# Edits to a nanobody designed against a DUF3168 domain-containing protein

Target, a DUF3168 domain-containing protein from Actinomycetes: MNTAREPFAHDAVLVLDPDGDENAPGGAITVALCGSWTHEPPCPLAPHHTRVHRHGSEVVLRLLFAADPADEPRVRRLVDDVLARGWGDTPEGSRTTWQLIESGPSPVDFAEQDHAQRLTRS

Starting nanobody, numbered sequentially along the chain: DVQLVESGGGLVQAGGSLGLSCAASGTDISYRLIGWYRQAPGKQREMVATSFFGSRALYADSAKGRFTISRDNAKNTVYLQMNSLKPEDTAVYYCNYYSNSIEDPGNDYWGQGTQVTVSS

Predicted structure:
């Protein structure tokens, strides 16, 4: 155990199809980072949590993840790539599509520190 | 606490221009969705413009081509430049900050508003 995981945050703005599942982008991220919907907690590469909120006509997504700092660029690339792909399937098999407007790194908020520490210990 | 203070409202003739400012404190707007809404008497509050984290912005159809949102992250301030004003633009204009934190789920923060009145 040479390096501890550190917490990171990543934000995105999407335009979802009107009937799309708000949770589909978060699910797509989980598949990209962990390999499947079904995984033993924690995700080996990057334990994470996503939250989405509708803001006007857009959906705002926040990802909090823990990773070895050497893996941070790879995690962010996987996230950006799957969001740019513009679709994700639910476990039930229905597809949601979206347009990625913007994504990028952001700092972990002070209010998130307890959650962030839990992720690093996962 | 997040605080938003709007300024720059006033009375202006149709066809004129007006610049609004929203000074934010208690948060760094570099990483936030922040924008402008308006509410005319007897109407629902409506989005006018939203500034995203980067250089992208979204405008209501009524504002496109006439209004420009911008930000100055060093001053922690968002601006709305309004050109070619019409009487229909008369409203109280509100600055809005949307919390995206995992632990602060989806709270909107609003300023007190600044009145814009466009006379014919």
């Amino acid at each position: 155990m040479n390096t501890a995981r550190e917490p990171f945050a990543h934000d995105a703005v999407l335009v979802l199809d009107p009937d799309g599942d708000e949770n589909a982008p978060g699910g797509a991220i989980t598949v990209a980072l962990c390999g499947s919907w079904t995984h033993e907690p924690p995700c080996p590469l990057a334990p994470h949590h996503t939250r989405v909120h509708r803001h006007g006509s857009e959906v705002v997504l926040r990802l909090l993840f823990a990773a070895d700092p050497a893996d941070e660029p790879r995690v962010r690339r996987l996230v950006d790539d799957v969001l740019a792909r513009g679709w994700g399937d639910t476990p039930e098999g229905s597809r949601t599509t979206w347009q990625l407007i913007e994504s990028g790194p952001s700092p972990v908020d002070f209010a998130e520190q307890d959650h962030a520490q839990r992720l690093t210990r996962s | 606490d997040v605080q938003l203070v709007e300024s720059g409202g006033g009375l202006v003739q149709a066809g004129g221009s007006l610049g609004l400012s929203c000074a934010a404190s208690g948060t760094d707007i570099s990483y936030r969705l922040i924008g402008w809404y308006r509410q005319a008497p007897g109407k629902q509050r409506e989005m006018v413009a939203t500034s995203f984290f980067g250089s992208r912005a979204l405008y209501a159809d009524s504002a496109k081509g006439r209004f420009t949102i911008s930000r100055d992250n060093a001053k922690n301030t968002v601006y709305l430049q309004m050109n070619s004003l019409k009487p229909e633009d008369t409203a109280v204009y509100y600055c809005n900050y949307y919390s995206n934190s995992i632990e602060d789920p989806g709270n909107d923060y609003w300023g007190q508003g600044t009145q814009v009145t466009v006379s014919s």

All structures were modeled, and all binding outcomes are predictions from those models rather than measurements.

## 1. Tyr98Phe/Glu103Val

Tyr98Phe/Glu103Val, in CDR3, increased predicted affinity over the starting design, and the mutant became the reference. Phe98 gave up the tyrosine's hydrogen bond to target His53 but stayed against His53 and His55 and reached Val60. Val103 lost a hydrogen bond to target His115 while still contacting helical Ala111 and Glu112. Closer nonpolar packing, or removal of an acid beside target Glu112, may have helped.

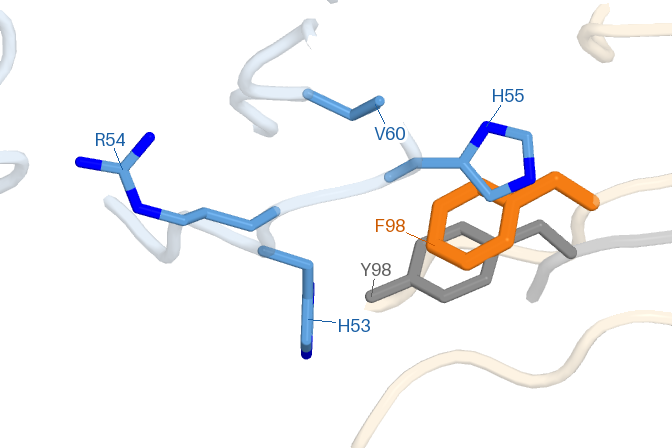
Tyr98Phe beside target His53, His55 and Val60, with the old side chain gray, the new one orange and target residues blue. Dashes in these pictures mark polar contacts in a single prediction; the text counts only contacts that most of the models share.

## 2. Phe53Pro/Val103Leu

Predicted binding was greatly reduced by Phe53Pro/Val103Leu, which was discarded. No reliable complex emerged. In the reference, Phe53 of CDR2 lay against target Asp11, Val13 and Ser103, with a backbone hydrogen bond to Glu102. Proline lacks both the aromatic ring and an amide hydrogen, although leucine might also have crowded the target helix.

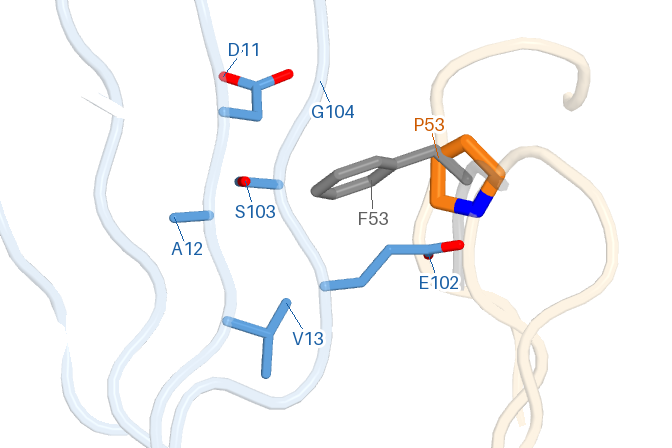
Phe53Pro overlaid on the earlier design's pose, near target Asp11, Val13 and Glu102.

## 3. Phe98Tyr/Ser101Asp/Val103Ala

Phe98Tyr/Ser101Asp/Val103Ala scored far below the reference and was dropped. Its placement was uncertain. Binder Ser101 had sat loosely near target Asp109 and Glu112, which could repel an aspartate, though basic Arg51 and Arg62 were also close. The other edits restored a hydroxyl near target Val60 and shortened the side chain facing the helix.

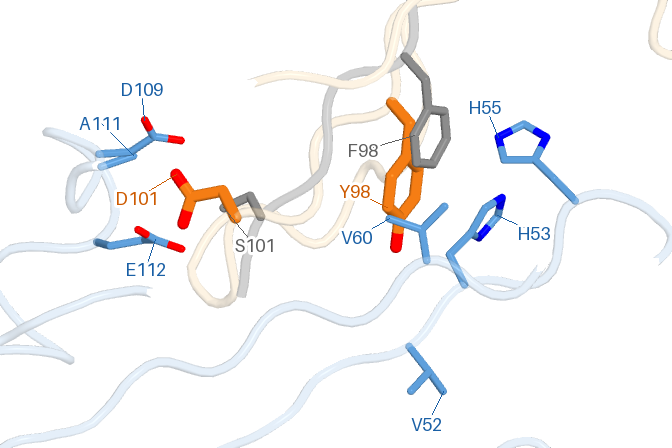
Ser101Asp and Phe98Tyr with target His53, Val60, Asp109 and Glu112.

## 4. Asn100Leu/Ser101Thr

Asn100Leu/Ser101Thr improved predicted binding and became the reference. Binder Asn100 had hydrogen-bonded to target His53 and touched Val60, whereas leucine spread across Arg51, His53, Val60, Leu61 and Arg62. Thr101 settled against target Asp109 and Glu112. Broader coverage of the target's strands plausibly outweighed the lost hydrogen bond.

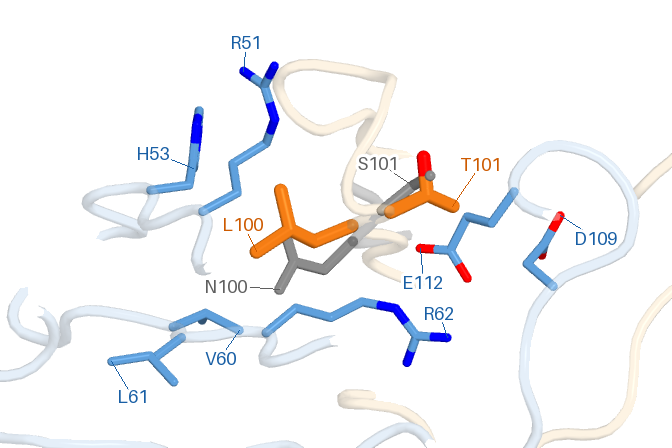
Asn100Leu and Ser101Thr among target Arg51, His53, Val60, Arg62, Asp109 and Glu112.

## 5. Phe53Tyr/Gly54Pro

With Phe53Tyr/Gly54Pro, predicted affinity decreased sharply, and the reference was retained. Binder Phe53 had covered target Asp11 to Val13, Glu102 and Ser103, but tyrosine only grazed Pro105. Both edited positions lost their backbone hydrogen bonds to target Glu102, and binder Phe52 left Glu58 and Ile101. Proline's constrained backbone or the added hydroxyl may have displaced CDR2, and a new salt bridge from binder Arg56 to target Glu102 did not compensate.

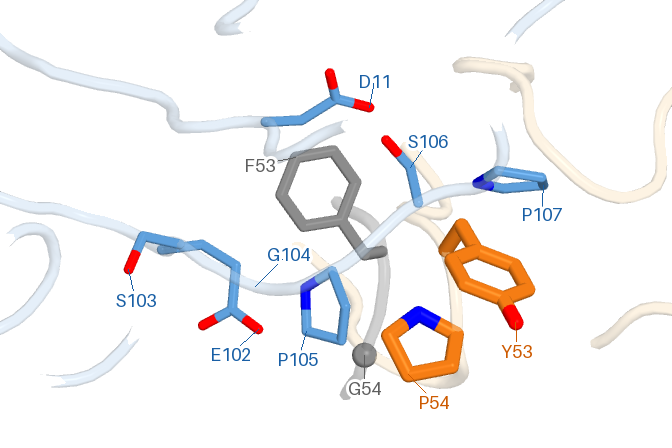
Phe53Tyr and Gly54Pro near target Asp11, Glu102, Ser103 and Pro105.

## 6. Phe53Met/Ile102Thr

Phe53Met/Ile102Thr was expected to be a much weaker binder and was not kept. It could not be positioned reliably. Binder Ile102 had nestled among target His49, Thr50, Leu64, Glu112 and His115, between strands and helix. Threonine offered less nonpolar surface there, while methionine replaced the flat ring at binder position 53 with a flexible chain.

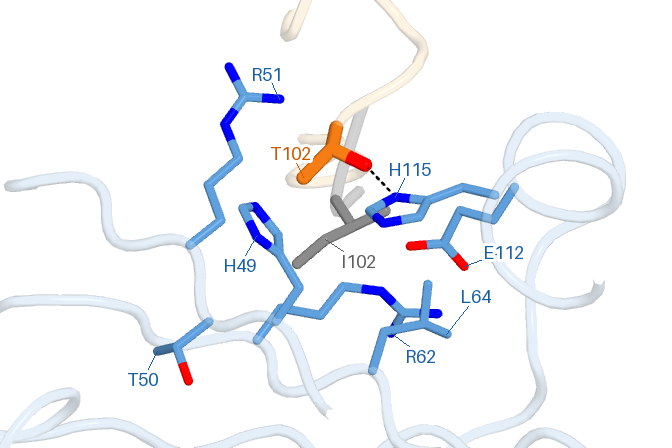
Ile102Thr amid target His49, Thr50, Leu64, Glu112 and His115.

## 7. Phe53Val/Phe98Tyr

Phe53Val/Phe98Tyr gave weaker predicted binding, so the reference stood. Val53 preserved the backbone hydrogen bond to target Glu102 but none of the ring's packing, and binder Leu33 lost contact with target Val13. Tyr98 touched the same target residues as phenylalanine. The contacts therefore pointed toward binder position 53, without excluding a cost from the hydroxyl.

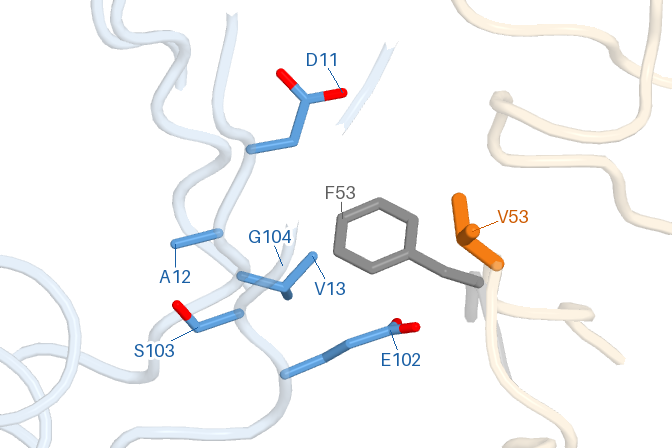
Phe53Val facing target Asp11, Ala12, Val13, Glu102 and Ser103.

## 8. Phe52Leu/Gly54Leu/Gly106Ala

Phe52Leu/Gly54Leu/Gly106Ala scored above the reference and replaced it. Leu52 remained on target Val13 and exchanged Glu58 and Ile101 for Glu102. Leu54 kept the backbone hydrogen bond to target Glu102 and added side-chain packing there, while Ala106 in CDR3 firmed up a marginal contact with target His53. Binder Arg56 and Asn96 gained hydrogen bonds to target Glu102 and His55, respectively. Side chains in place of the glycines may have filled spare space.

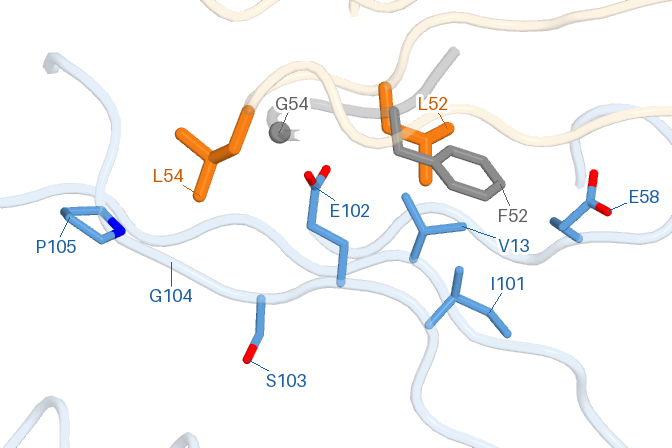
Phe52Leu and Gly54Leu beside target Val13, Glu58, Ile101 and Glu102.

## 9. Tyr31Gly/Val103Gly

Tyr31Gly/Val103Gly caused a large decrease in predicted affinity and was set aside. Tyr31 of CDR1 had rested on target loop residues Ser106 and Pro107, where glycine made no lasting contact. Val103 had met target Ala111, Glu112 and His115, but its replacement only brushed Arg51 and His115. Lost packing and greater loop flexibility were both plausible causes.

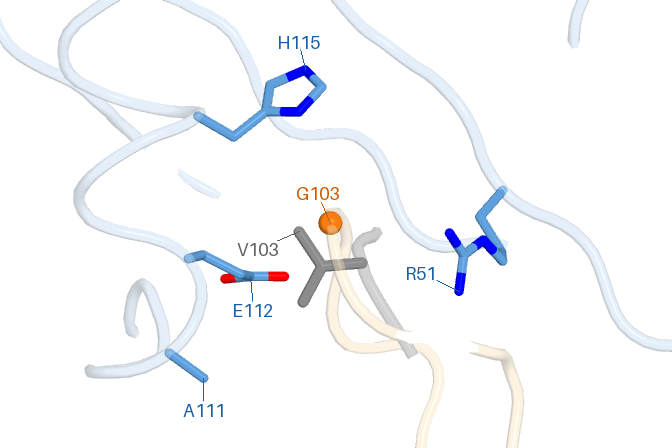
Val103Gly near target Arg51, Ala111, Glu112 and His115.

## 10. Phe98Gln/Ile102Lys

For Phe98Gln/Ile102Lys, predicted binding was far weaker, and neither edit was kept. The modeled complex was unreliable. Glutamine removed the ring lying on target His53, His55 and Val60. Lysine put a positive charge where isoleucine had touched target Arg51, Arg62 and Leu64, probably a poor setting despite nearby Glu112.

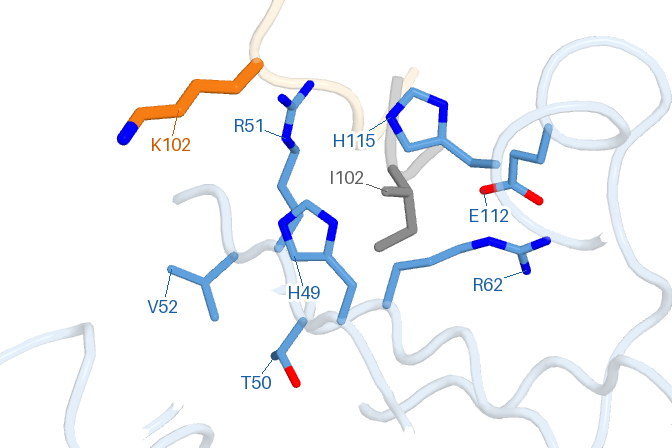
Ile102Lys overlaid on the earlier design's pose, among target His49, Arg51, Arg62 and Glu112.

## 11. Tyr31His/Phe98Trp/Val103Thr

Tyr31His/Phe98Trp/Val103Thr reduced predicted binding markedly, leaving the reference in place. No dependable binding mode was found. Tryptophan may have been too bulky for the site at target His53, His55 and Val60. Histidine and threonine also made the side chains facing target Pro107 and Ala111, respectively, more polar.

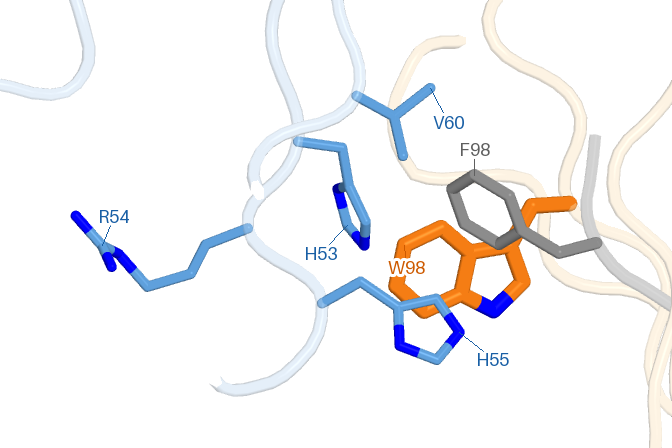
Phe98Trp next to target His53, His55 and Val60.

## 12. Phe98Ala/Asp104Thr

The Phe98Ala/Asp104Thr mutant scored far below the reference and was discarded. Ala98 made no consistent target contact, suggesting that a methyl group could not span the surface the ring had covered. Thr104 lost the aspartate's backbone hydrogen bond to target Arg51. Binder Leu100 also separated from Arg51, and binder Asn96 lost its hydrogen bond to target His55.

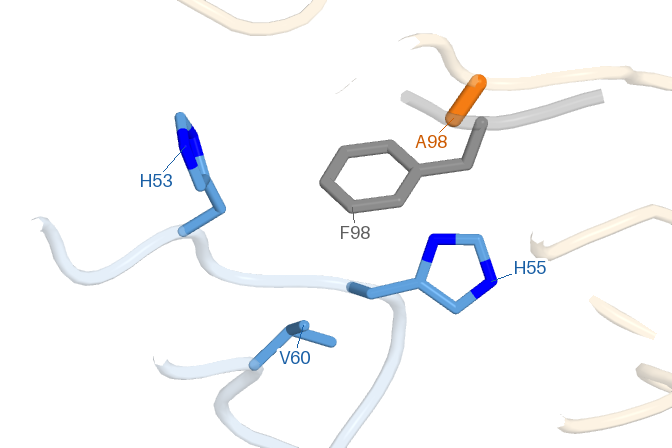
Phe98Ala opposite target His53, His55 and Val60.

## 13. Leu33Gly/Pro105Leu

Predicted affinity decreased steeply with Leu33Gly/Pro105Leu, which was not carried forward. The binder's position was uncertain. In the reference, Leu33 of CDR1 only skimmed target His55 and Val60, as Pro105 of CDR3 did target Arg51. These slight contacts did not explain the outcome, though either residue might have supported loop shape.

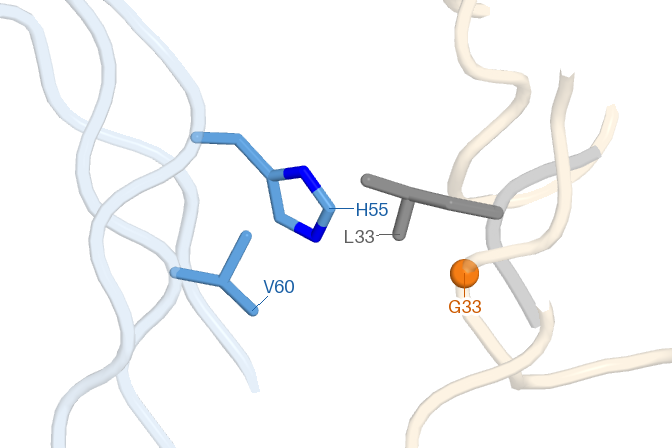
Leu33Gly near target His55 and Val60.

## 14. Leu52Ile/Phe98Met/Ile102Ala

Leu52Ile/Phe98Met/Ile102Ala was expected to bind much more weakly, and the reference was kept. No convincing complex formed. Alanine would probably underfill the site bordered by target His49, Arg62, Leu64 and Glu112. Methionine also removed the ring beside target His53, and isoleucine shifted the side-chain branch near target Val13.

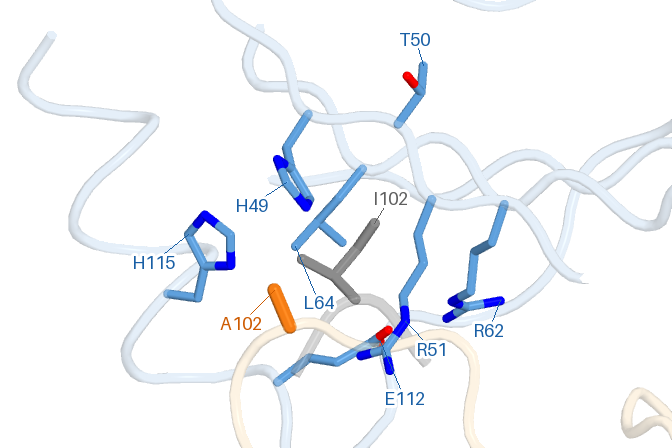
Ile102Ala among target His49, Arg62, Leu64 and Glu112.

## 15. Phe98Tyr/Asp108Glu

Predicted binding was reduced by Phe98Tyr/Asp108Glu, which was dropped. Tyr98 hydrogen-bonded to target His53 instead of packing against it, and Glu108 in CDR3 preserved the aspartate's hydrogen bond to target His55. Binder Phe53 and Arg56 lost packing against target Gly104 and Ile101, respectively. The result was consistent with a preference for phenylalanine, but the longer acid could also have contributed.

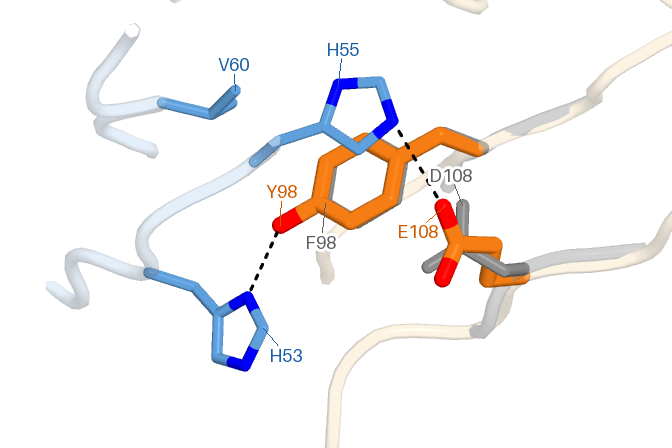
Phe98Tyr and Asp108Glu with target His53, His55 and Val60.

## 16. Thr101Ser/Asp104Leu

Thr101Ser/Asp104Leu produced stronger predicted binding and became the reference. Ser101 traded packing on target Asp109 and Glu112 for a backbone hydrogen bond to Arg51. Leu104 retained its position's backbone hydrogen bond to target Arg51 and reached Ala111. This added nonpolar contact, or removal of an acid near the acidic helix, may have offset the lost hydrogen bond between binder Asp108 and target His55.

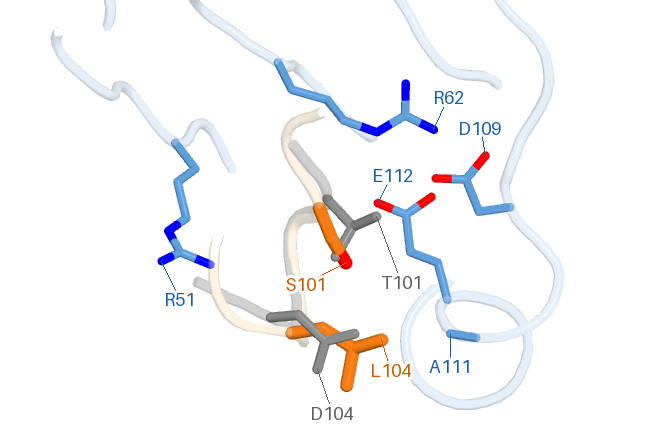
Thr101Ser and Asp104Leu near target Arg51, Asp109, Ala111 and Glu112.

## Final design and target preferences

Mutant 16 was the best overall, with a confidently modeled interface and far stronger predicted binding than the starting design. Its net edits were Phe52Leu/Gly54Leu/Tyr98Phe/Asn100Leu/Glu103Val/Asp104Leu/Gly106Ala.

Final sequence: DVQLVESGGGLVQAGGSLGLSCAASGTDISYRLIGWYRQAPGKQREMVATSLFLSRALYADSAKGRFTISRDNAKNTVYLQMNSLKPEDTAVYYCNYFSLSIVLPANDYWGQGTQVTVSS

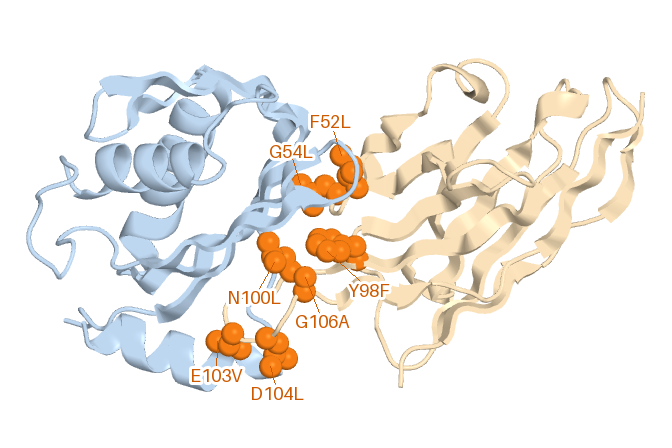
The final complex, with the target pale blue, the binder pale orange and side chains differing from the start shown as orange spheres.

Because every mutant combined edits, preferences at single positions remained inferences. In CDR3, the predictions favored well-fitted nonpolar side chains: Phe98 on target His53, His55 and Val60, Leu100 across the adjoining strands, Ile102 between strands and helix, and Val103 and Leu104 against the helix. Small residues suited binder positions 101 and 106, and the loop's backbone hydrogen-bonded to target Arg51 and Glu112.

In CDR2, the predictions favored Phe53 over target Asp11 to Val13, flanked by leucines, with backbone hydrogen bonds to target Glu102. In CDR1, the best design retained Tyr31 on target Ser106 and Pro107, and a salt bridge from Arg32 to target Asp109.

The predictions argued against replacing binder Phe53, Phe98 or Ile102, introducing proline into CDR2, or trimming Tyr31, Leu33 or Val103 to glycine. Acids facing the target's Asp109 and Glu112 region also appeared best avoided, as did giving up nonpolar packing for a side-chain hydrogen bond.